Side-chain substitutions in a nanobody against a Haloquadratum walsbyi flagellin-like domain

A protein surface that mixes carboxylates with exposed aliphatic side chains poses two chemical problems at once. Covering the hydrocarbon releases water and is generally favorable, but covering an acid is costly unless a new partner replaces the water it loses. The site considered here, formed by strands and adjoining loops of the archaeal flagellin N-terminal-like domain protein from Haloquadratum walsbyi, is such a surface.

Target sequence: MSGTAVLTSMAGCATIRDFTSDVALEEVNVFNMVDRQIKGSIEVVAPAGDIVIERTFELEHEQDQNIADVFGVTGEYVVNVELINTEIAGTSQAIKTVSIDDTNEQRIGAVLNTTQASEPIVIRVGTTPKDFLEVGN

The binder is a 119-residue nanobody (VHH), with this starting sequence: QVKLQESGGGLVQPGESLTLSCAVSVRVSDANLLGWYRQAPGKQREMVASIIRNGDTDYLDSVKGRFTVSRDNTKNTVKLQMNSLKPEDTAIYYCNALLRLGGRLRLYWGQGTQVTVSS

Predicted complex (target, then binder):
Amino acid sequence: MSGTAVLTSMAGCATIRDFTSDVALEEVNVFNMVDRQIKGSIEVVAPAGDIVIERTFELEHEQDQNIADVFGVTGEYVVNVELINTEIAGTSQAIKTVSIDDTNEQRIGAVLNTTQASEPIVIRVGTTPKDFLEVGN
Amino acid sequence: QVKLQESGGGLVQPGESLTLSCAVSVRVSDANLLGWYRQAPGKQREMVASIIRNGDTDYLDSVKGRFTVSRDNTKNTVKLQMNSLKPEDTAIYYCNALLRLGGRLRLYWGQGTQVTVSS
């Protein structure tokens, strides 16, 4: 629908409006919305207690990292995000327990940001990029 | 190696209070997360309360205002204060700890302690 003309003059408008639609979610996703490079790690622990993800990330502003093949079962997953040699508004770690009730549709997203002052590292469950990247108000 | 031992469960009447305690064989200040889960007969295990390293807590909605999780670094325990207990709080309560040992993050569980609130 965005036709190839979007690749020229309309690309700017469509690109701006479609920023979140260019993100291809996998099961676990990290997004850096901070206006600088952020290094960190993400670890995910499955309901049985075993680690299923152990990855480092090094993301520029508006870059993301997407990780597949994580969810083997439904249940409560524990997500640990630690920043390396940096903080966002005084925060360098977030840990959240999230419920995955539909392993085919639900995704975990960790969003590094400066727009939510009390929550610089947001960990949540969603199904589309907009669930993670549209800062509400 | 890592051992978690719950205590303080028992039989109480509705409206009464209990304090659960969990002795942890490693320093509780080293845990990324310490938590309490419960499992009632015929139901799935659910998170009741957790406390992370920076002191932030999280609670199941149905226990907010009644239950309080805390840790005691001196006694090396994590506690769950349960006030205004209701029959629906009847369950086996488990403590757990999220620990990094040998560079690998893992969730460790206790054996559970029974809490029964009889009408």
């Amino acid at each position: 629908m965005s036709g190839t003309a979007v690749l020229t003059s309309m690309a700017g408008c469509a690109t701006i409006r479609d920023f979140t639609s260019d993100v291809a979610l996998e099961e676990v996703n990290v997004f850096n919305m901070v206006d600088r490079q952020i290094k960190g790690s993400i670890e995910v622990v499955a309901p049985a207690g075993d680690i299923v993800i152990e990855r480092t990330f090094e993301l520029e502003h508006e870059q993301d990292q997407n990780i597949a093949d994580v969810f083997g079962v439904t249940g409560e997953y524990v997500v640990n995000v630690e920043l390396i040699n940096t903080e966002i508004a005084g925060t360098s770690q977030a840990i959240k327990t999230v419920s995955i009730d539909d392993t085919n549709e639900q995704r975990i997203g960790a969003v590094l940001n400066t727009t939510q002052a009390s929550e610089p590292i947001v960990i949540r469950v969603g199904t589309t990029p907009k669930d993670f990247l549209e800062v509400g108000n | 190696q890592v051992k978690l031992q719950e205590s303080g469960g028992g039989l109480v009447q509705p409206g009464e209070s209990l304090t659960l305690s969990c002795a942890v064989s490693v320093r509780v200040s080293d845990a990324n997360l310490l938590g309490w889960y419960r499992q009632a007969p015929g139901k799935q295990r659910e998170m009741v309360a957790s406390i992370i390293r920076n002191g932030d807590t999280d609670y199941l909605d149905s226990v907010k205002g009644r239950f309080t999780v805390s840790r005691d670094n001196t006694k090396n325990t994590v506690k769950l204060q349960m006030n205004s207990l209701k029959p629906e709080d009847t369950a086996i309560y488990y403590c757990n700890a999220l620990l990094r040992l040998g560079g690998r993050l893992r969730l460790y569980w206790g054996q559970g302690t029974q809490v029964t609130v009889s009408s």

None of these binders has been made or assayed, and all structures and binding effects are predictions. Numbering is sequential along each chain and follows no antibody scheme. Substitutions always refer to the binder.

In the starting model, the binder's CDR3 forms salt bridges from Arg100 to target Glu43 and Glu82, from Arg104 to target Glu54, and from Arg106 to target Asp50. Binder Leu105 rests on target Glu43, Val45 and Asn80, and binder Leu107 shares a backbone hydrogen bond with target Gly49. The binder's Asn32 and Leu33 (CDR1) and Ile52 (CDR2) gather around target Ile95, while its Asp58 pairs with target Lys96.

Round 1 changes Leu98 to Arg and Arg104 to Tyr, both in CDR3. One would expect this variant to bind more weakly than the starting design, which is kept. Leu98 originally grazes target Val45, Val78 and Ile95, and Arg104 pairs with target Glu54. The variant has no reliable pose. Either a charge among nonpolar groups or the loss of a salt bridge could be responsible.

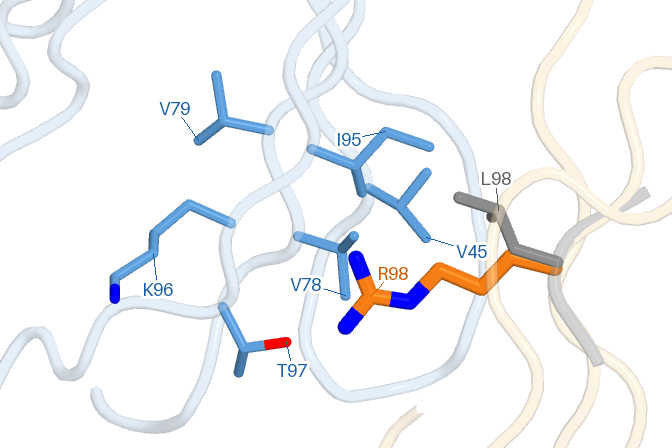
Leu98 to Arg, laid onto the earlier pose near target Val45, Val78 and Ile95, with the old side chain gray, the new one orange and target residues blue. Only one of the repeated predictions is pictured each time, with dashes for its possible hydrogen bonds; the text goes by what most predictions agree on, which may be fewer bonds.

Round 2 changes Arg104 to Gln. The mutant should bind more avidly than the starting design, and it becomes the best design so far. The salt bridge to target Glu54 gives way to contact between the neutral glutamine and target Ile51. Exposed ion pairs often contribute little because water competes for both partners, which may make this exchange worthwhile.

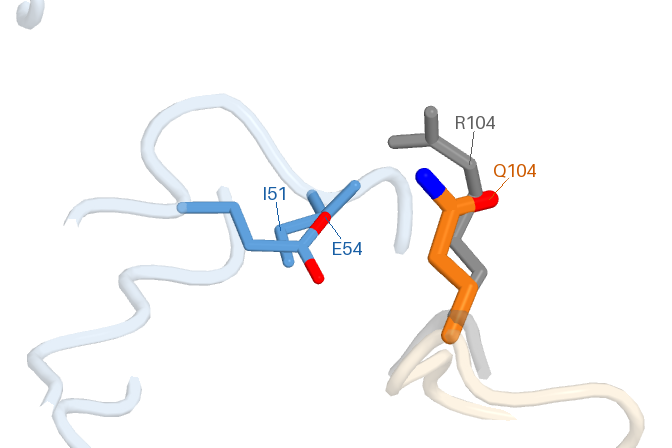
Arg104 to Gln, with target Ile51 and Glu54.

Round 3 changes Leu33 to Pro in CDR1. The predicted outcome is a much less stable complex than that of the best design so far. Leucine lies against target Ile95, whereas the proline variant cannot be placed with confidence. Proline has less reach and constrains the backbone, so it may both shorten the contact and distort the loop.

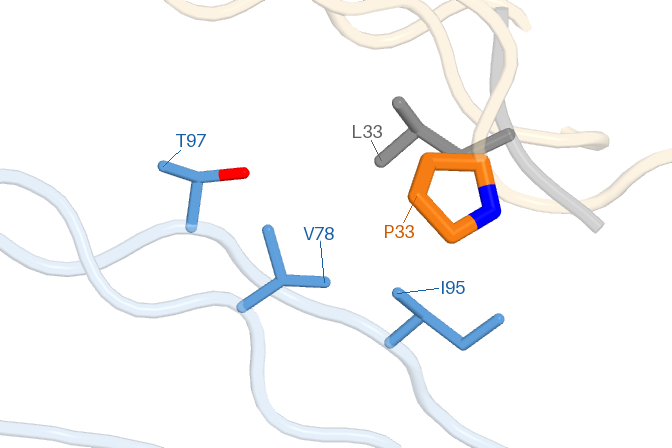
Leu33 to Pro, with target Val78, Ile95 and Thr97.

Round 4 changes Arg100 to Glu. Set against the best design so far, the variant is predicted to bind far more weakly. Arginine bridges target Glu43 and Glu82, and the substitution would bring another carboxylate to that acidic pair. No dependable pose emerges, but charge repulsion is a likely cause.

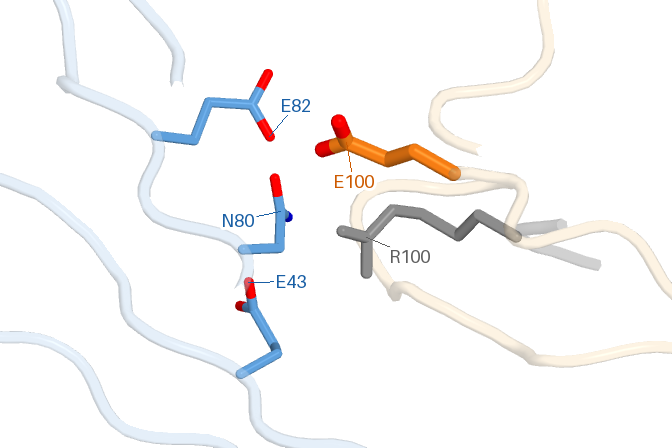
Arg100 to Glu, with target Glu43, Asn80 and Glu82.

Round 5 changes Leu98 to Val. For this binder, the substitution greatly hinders predicted binding. Leucine only brushes target Val45, Val78 and Ile95, and the variant's placement is uncertain. The shorter, beta-branched valine may fall short of this patch or alter the base of CDR3, although such light contacts do not explain so large a loss.

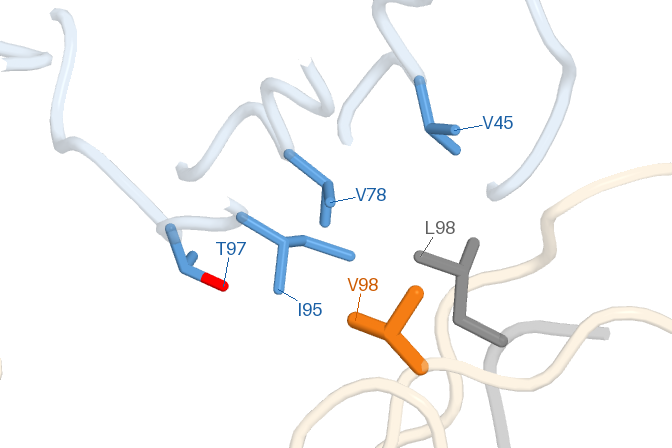
Leu98 to Val, with target Val45, Val78 and Ile95.

Round 6 changes Arg100 to His. One would expect much weaker binding than with the best design so far. The model offers no trustworthy pose for the variant. Histidine is shorter than arginine and mostly uncharged at neutral pH, so it probably cannot sustain the salt bridges to target Glu43 and Glu82. Simply avoiding a negative charge here appears insufficient.

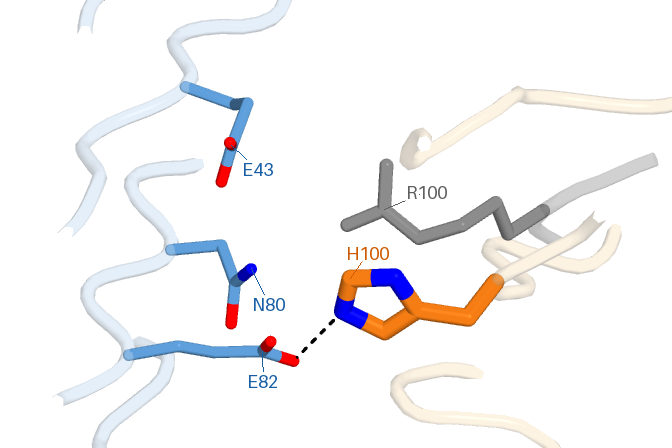
Arg100 to His, with target Glu43, Asn80 and Glu82.

Round 7 changes Leu33 to Lys. This mutant should bind far less avidly than the best design so far. Leucine's nonpolar contact with target Ile95 has no identifiable replacement, as the variant does not settle into a clear pose. Lysine has a hydrocarbon stem, but its charged tip is presumably costly to bury beside an isoleucine.

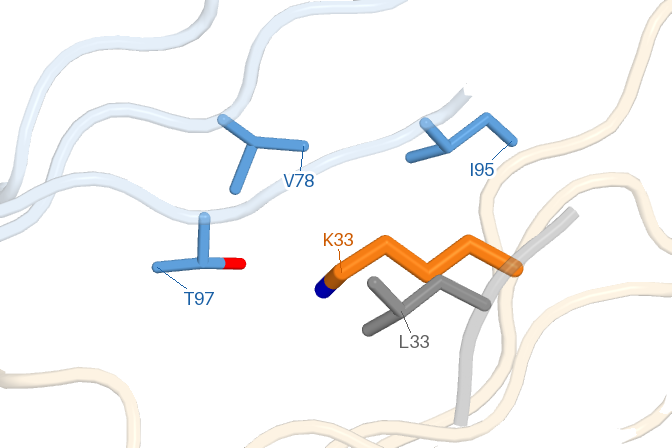
Leu33 to Lys, with target Val78, Ile95 and Thr97.

Round 8 combines Arg53 to Ile in CDR2 with Arg100 to Phe and Arg106 to Thr in CDR3. Together they destabilize the modelled complex relative to the best design so far. Ile53 gains a glancing contact with target Gln93, where arginine has no steady partner. Phe100 merely skims target Glu82 in place of the salt bridges, and Thr106 gives up the pairing with target Asp50.

The pose also shifts, bringing binder Tyr37 and Arg45 to target Gly49 and Ala48, respectively, while separating binder Asp58 from target Lys96. Lost charge pairing plausibly outweighs the gains, but no single substitution can be blamed.

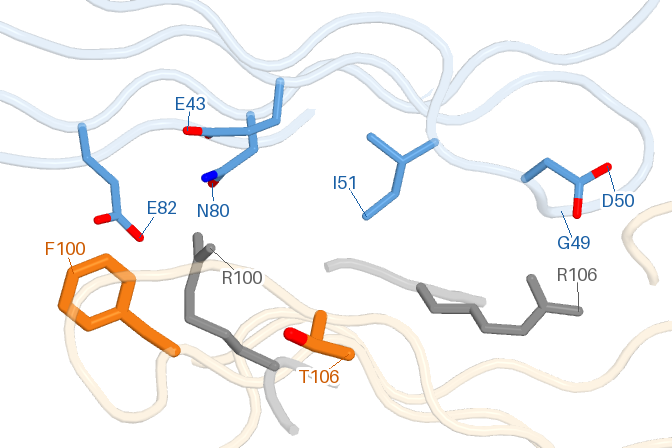
Arg100 to Phe and Arg106 to Thr, with target Glu43, Asp50, Ile51 and Glu82.

Round 9 combines Asn32 to Val, Leu33 to Arg and Arg106 to Gln. Compared with the best design so far, the variant is computed to bind far more weakly. Val32 trades asparagine's contact with target Ile95 for faint contacts there and nearby, Arg33 lies across target Val78 and Ile95, and Gln106 exchanges the salt bridge to target Asp50 for a light touch on target Ile51. The binder moves, and its Leu107 loses the backbone hydrogen bond to target Gly49. A charge against nonpolar residues would echo round 7, though the effects are not separable.

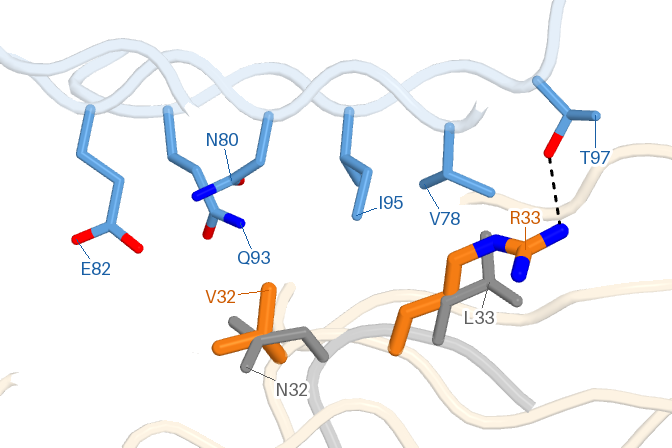
Leu33 to Arg and Asn32 to Val, with target Val78, Asn80, Glu82, Gln93 and Ile95.

Round 10 changes Leu33 to Glu. The substitution is predicted to hinder binding severely, and the best design so far stands. A carboxylate replaces the hydrocarbon that meets target Ile95, and no credible pose results. Since lysine also fares badly, the difficulty seems to be charge of either sign on this patch.

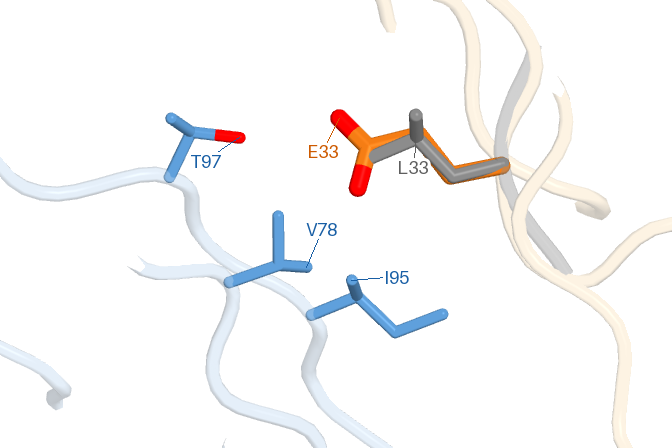
Leu33 to Glu, laid onto the earlier pose, with target Val78, Ile95 and Thr97.

Round 11 changes Asn32 to Leu and Leu33 to Met. One would expect this variant to bind more tightly than the best design so far, and both substitutions are carried forward. Both old residues rest on target Ile95. Met33 keeps that contact and extends to target Val78, while Leu32 sits loosely over target Asn80, Glu82, Gln93 and Ile95. Elsewhere, binder Leu105 trades target Asn80 for Val45.

Methionine reaches the same residues as arginine does in round 9, but without a charge, so better nonpolar coverage is a reasonable interpretation. The gain nevertheless belongs to the pair.

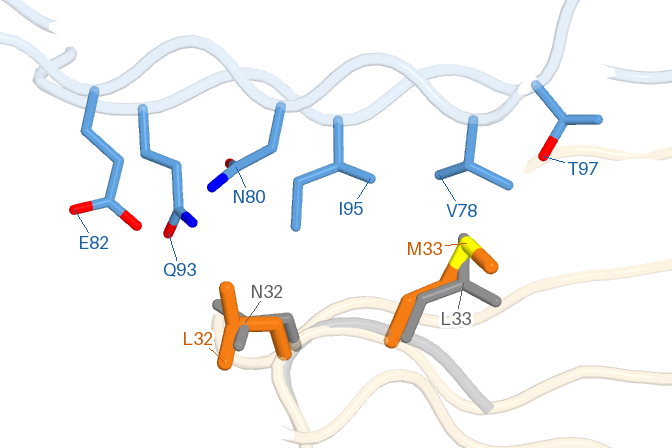
Asn32 to Leu and Leu33 to Met, with target Val78, Asn80, Glu82, Gln93 and Ile95.

Round 12 combines Tyr59 to Ala in CDR2 with Gln104 to Arg and Leu107 to Asn in CDR3. The mutant should bind more avidly than the best design so far, and all three substitutions are kept. Position 59 has no lasting target contact in either form. Arg104 leaves target Ile51 and restores the salt bridge to target Glu54. Asn107 hydrogen bonds to the backbone of target Gly49, as leucine does through its main chain, and now leans on target Ile51.

The pose shifts so that framework Tyr37 of the binder meets target Ala48 and Gly49, and binder Gln44 meets target Ala48. Binder Met47, Asp58 and Leu105 lose their respective contacts with target Thr97, Lys96 and Val45. Reversing round 2 may be acceptable because Asn107 takes over at target Ile51, but no substitution is isolated here.

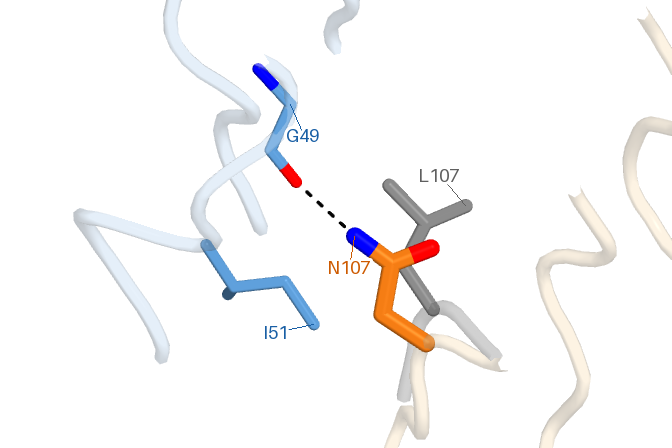
Leu107 to Asn, with the old binder laid onto the new pose beside target Gly49 and Ile51.

Round 13 changes Leu98 to Phe and Gly103 to Ser. The computed outcome is a less stable complex than that of the best design so far. Phenylalanine retains leucine's contact with target Val45, and position 103 makes no steady contact before or after. Binder Arg100, however, no longer lies snugly against target Glu82. The larger ring or the loss of a flexible glycine may disturb CDR3.

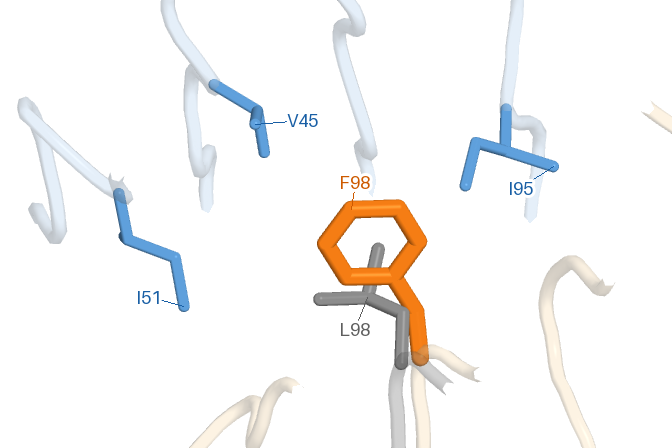
Leu98 to Phe, with target Val45, Ile51 and Ile95.

Round 14 pairs Leu98 to Phe with Gly102 to Asp. Against the best design so far, this variant is predicted to be the weaker binder. The ring reaches target Ile51 as well as Val45, while neither residue at 102 engages the target. Phenylalanine is common to this round and the previous one, which suggests a poor fit, but each also removes a glycine, and aspartate adds negative charge to a loop facing an acidic surface.

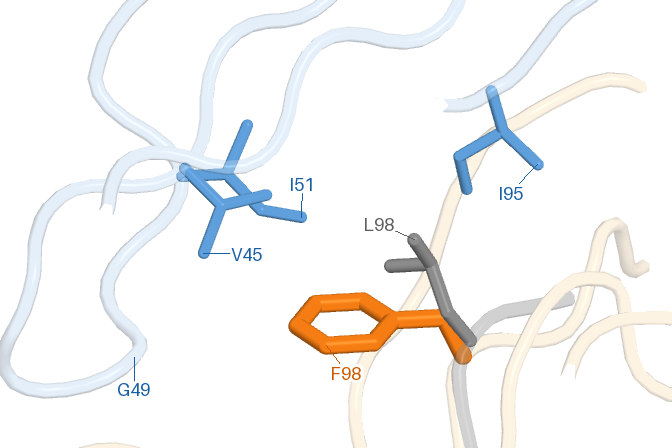
Leu98 to Phe, with target Val45, Gly49, Ile51 and Ile95.

Round 15 changes Arg100 to Lys and Arg106 to Asn. The pair is roughly neutral for predicted binding and is not adopted. Lysine reproduces arginine's hydrogen bond to target Ser41 and its salt bridges to target Glu43 and Glu82, consistent with a need for a long, positive side chain. In this pose Arg106 only grazes target Ile51, and asparagine does the same.

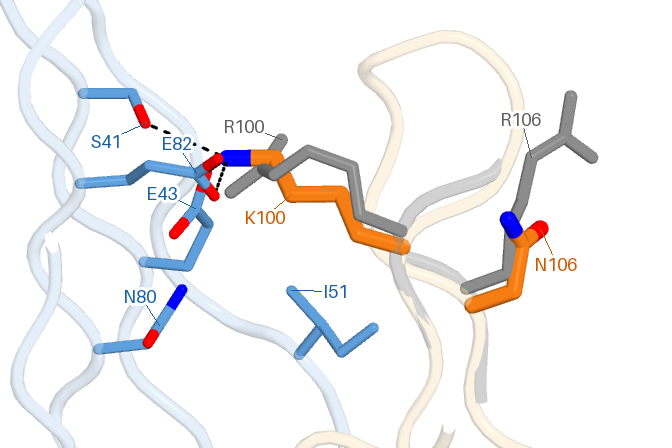
Arg100 to Lys and Arg106 to Asn, with target Ser41, Glu43, Ile51 and Glu82.

Round 16 changes Val28 to Ile in CDR1. One would expect the variant to bind far more weakly than the best design so far. Neither residue holds a contact with the target, so the interface does not explain the result. An indirect effect on loop shape is possible.

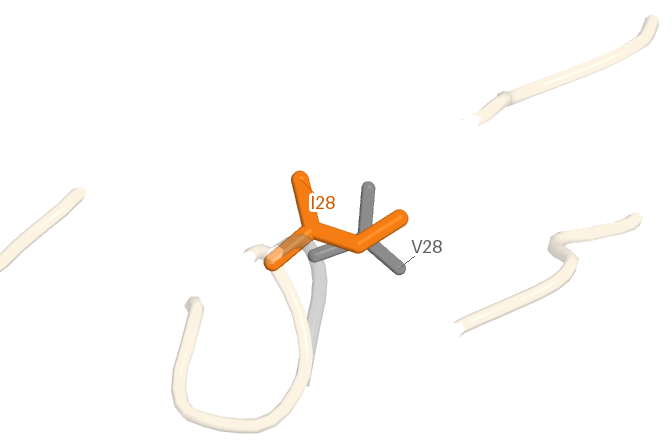
Val28 to Ile, with the old binder laid onto the new pose and no target residue near enough to draw.

Round 17 combines Ser50 to Ala and Arg53 to Tyr in CDR2 with Leu105 to Phe in CDR3. The mutant should bind about as well as the best design so far, which is retained. Ala50 loses serine's faint contact with target Thr97. Tyr53 turns a light touch on target Gln93 into a hydrogen bond to its backbone and close contact with target Gln93 and Ile95. Phe105 preserves leucine's interactions and adds target Val45 and Asn80. The added contacts bring no net predicted gain, perhaps because the costs of accommodating the rings offset them.

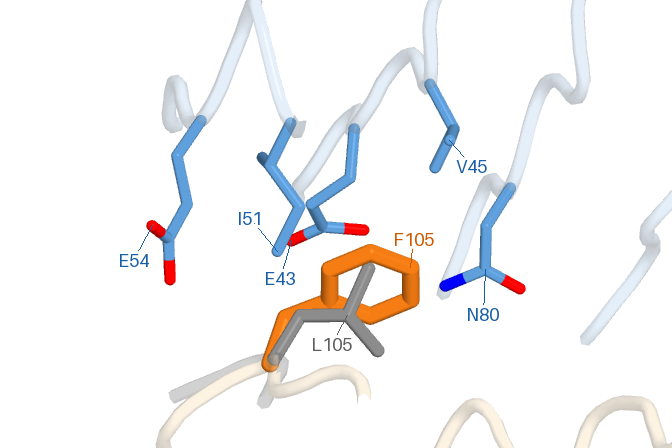
Leu105 to Phe, with target Glu43, Val45, Ile51, Glu54 and Asn80.

The best design overall comes from round 12 and has this sequence: QVKLQESGGGLVQPGESLTLSCAVSVRVSDALMLGWYRQAPGKQREMVASIIRNGDTDALDSVKGRFTVSRDNTKNTVKLQMNSLKPEDTAIYYCNALLRLGGRLRNYWGQGTQVTVSS

It differs from the start by Asn32 to Leu, Leu33 to Met, Tyr59 to Ala and Leu107 to Asn, with position 104 back at arginine. Its interface is modelled with confidence, and its predicted binding is far better than that of the starting design.

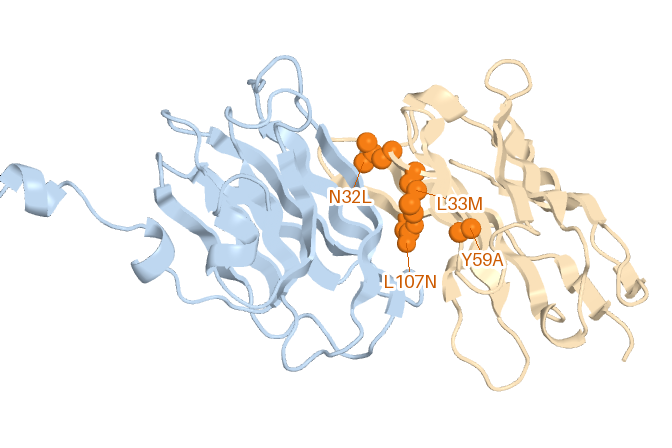
The whole final complex, with the target pale blue, the binder pale orange and the side chains that differ from the start as orange spheres.

Against this target, the predictions favor a long, positive side chain at binder position 100, arginine or apparently lysine, to meet target Glu43 and Glu82. They also favor uncharged, nonpolar cover nearby, with binder Met33 and Ile52 on target Ile95, Met33 also on target Val78, Leu32 on target Gln93 and Leu98 on target Val45. The target loop from Ala48 to Ile51 suits close packing and hydrogen bonds to its backbone, supplied between them by binder Leu105, Asn107 and framework Tyr37, Gln44, Arg45 and Trp109. Binder position 104 takes arginine or glutamine depending on context.

The predictions disfavor charge or proline at binder position 33, an acidic or neutral residue at 100, and isoleucine at 28. They favor keeping leucine at 98, clearly over valine and less certainly over phenylalanine or arginine.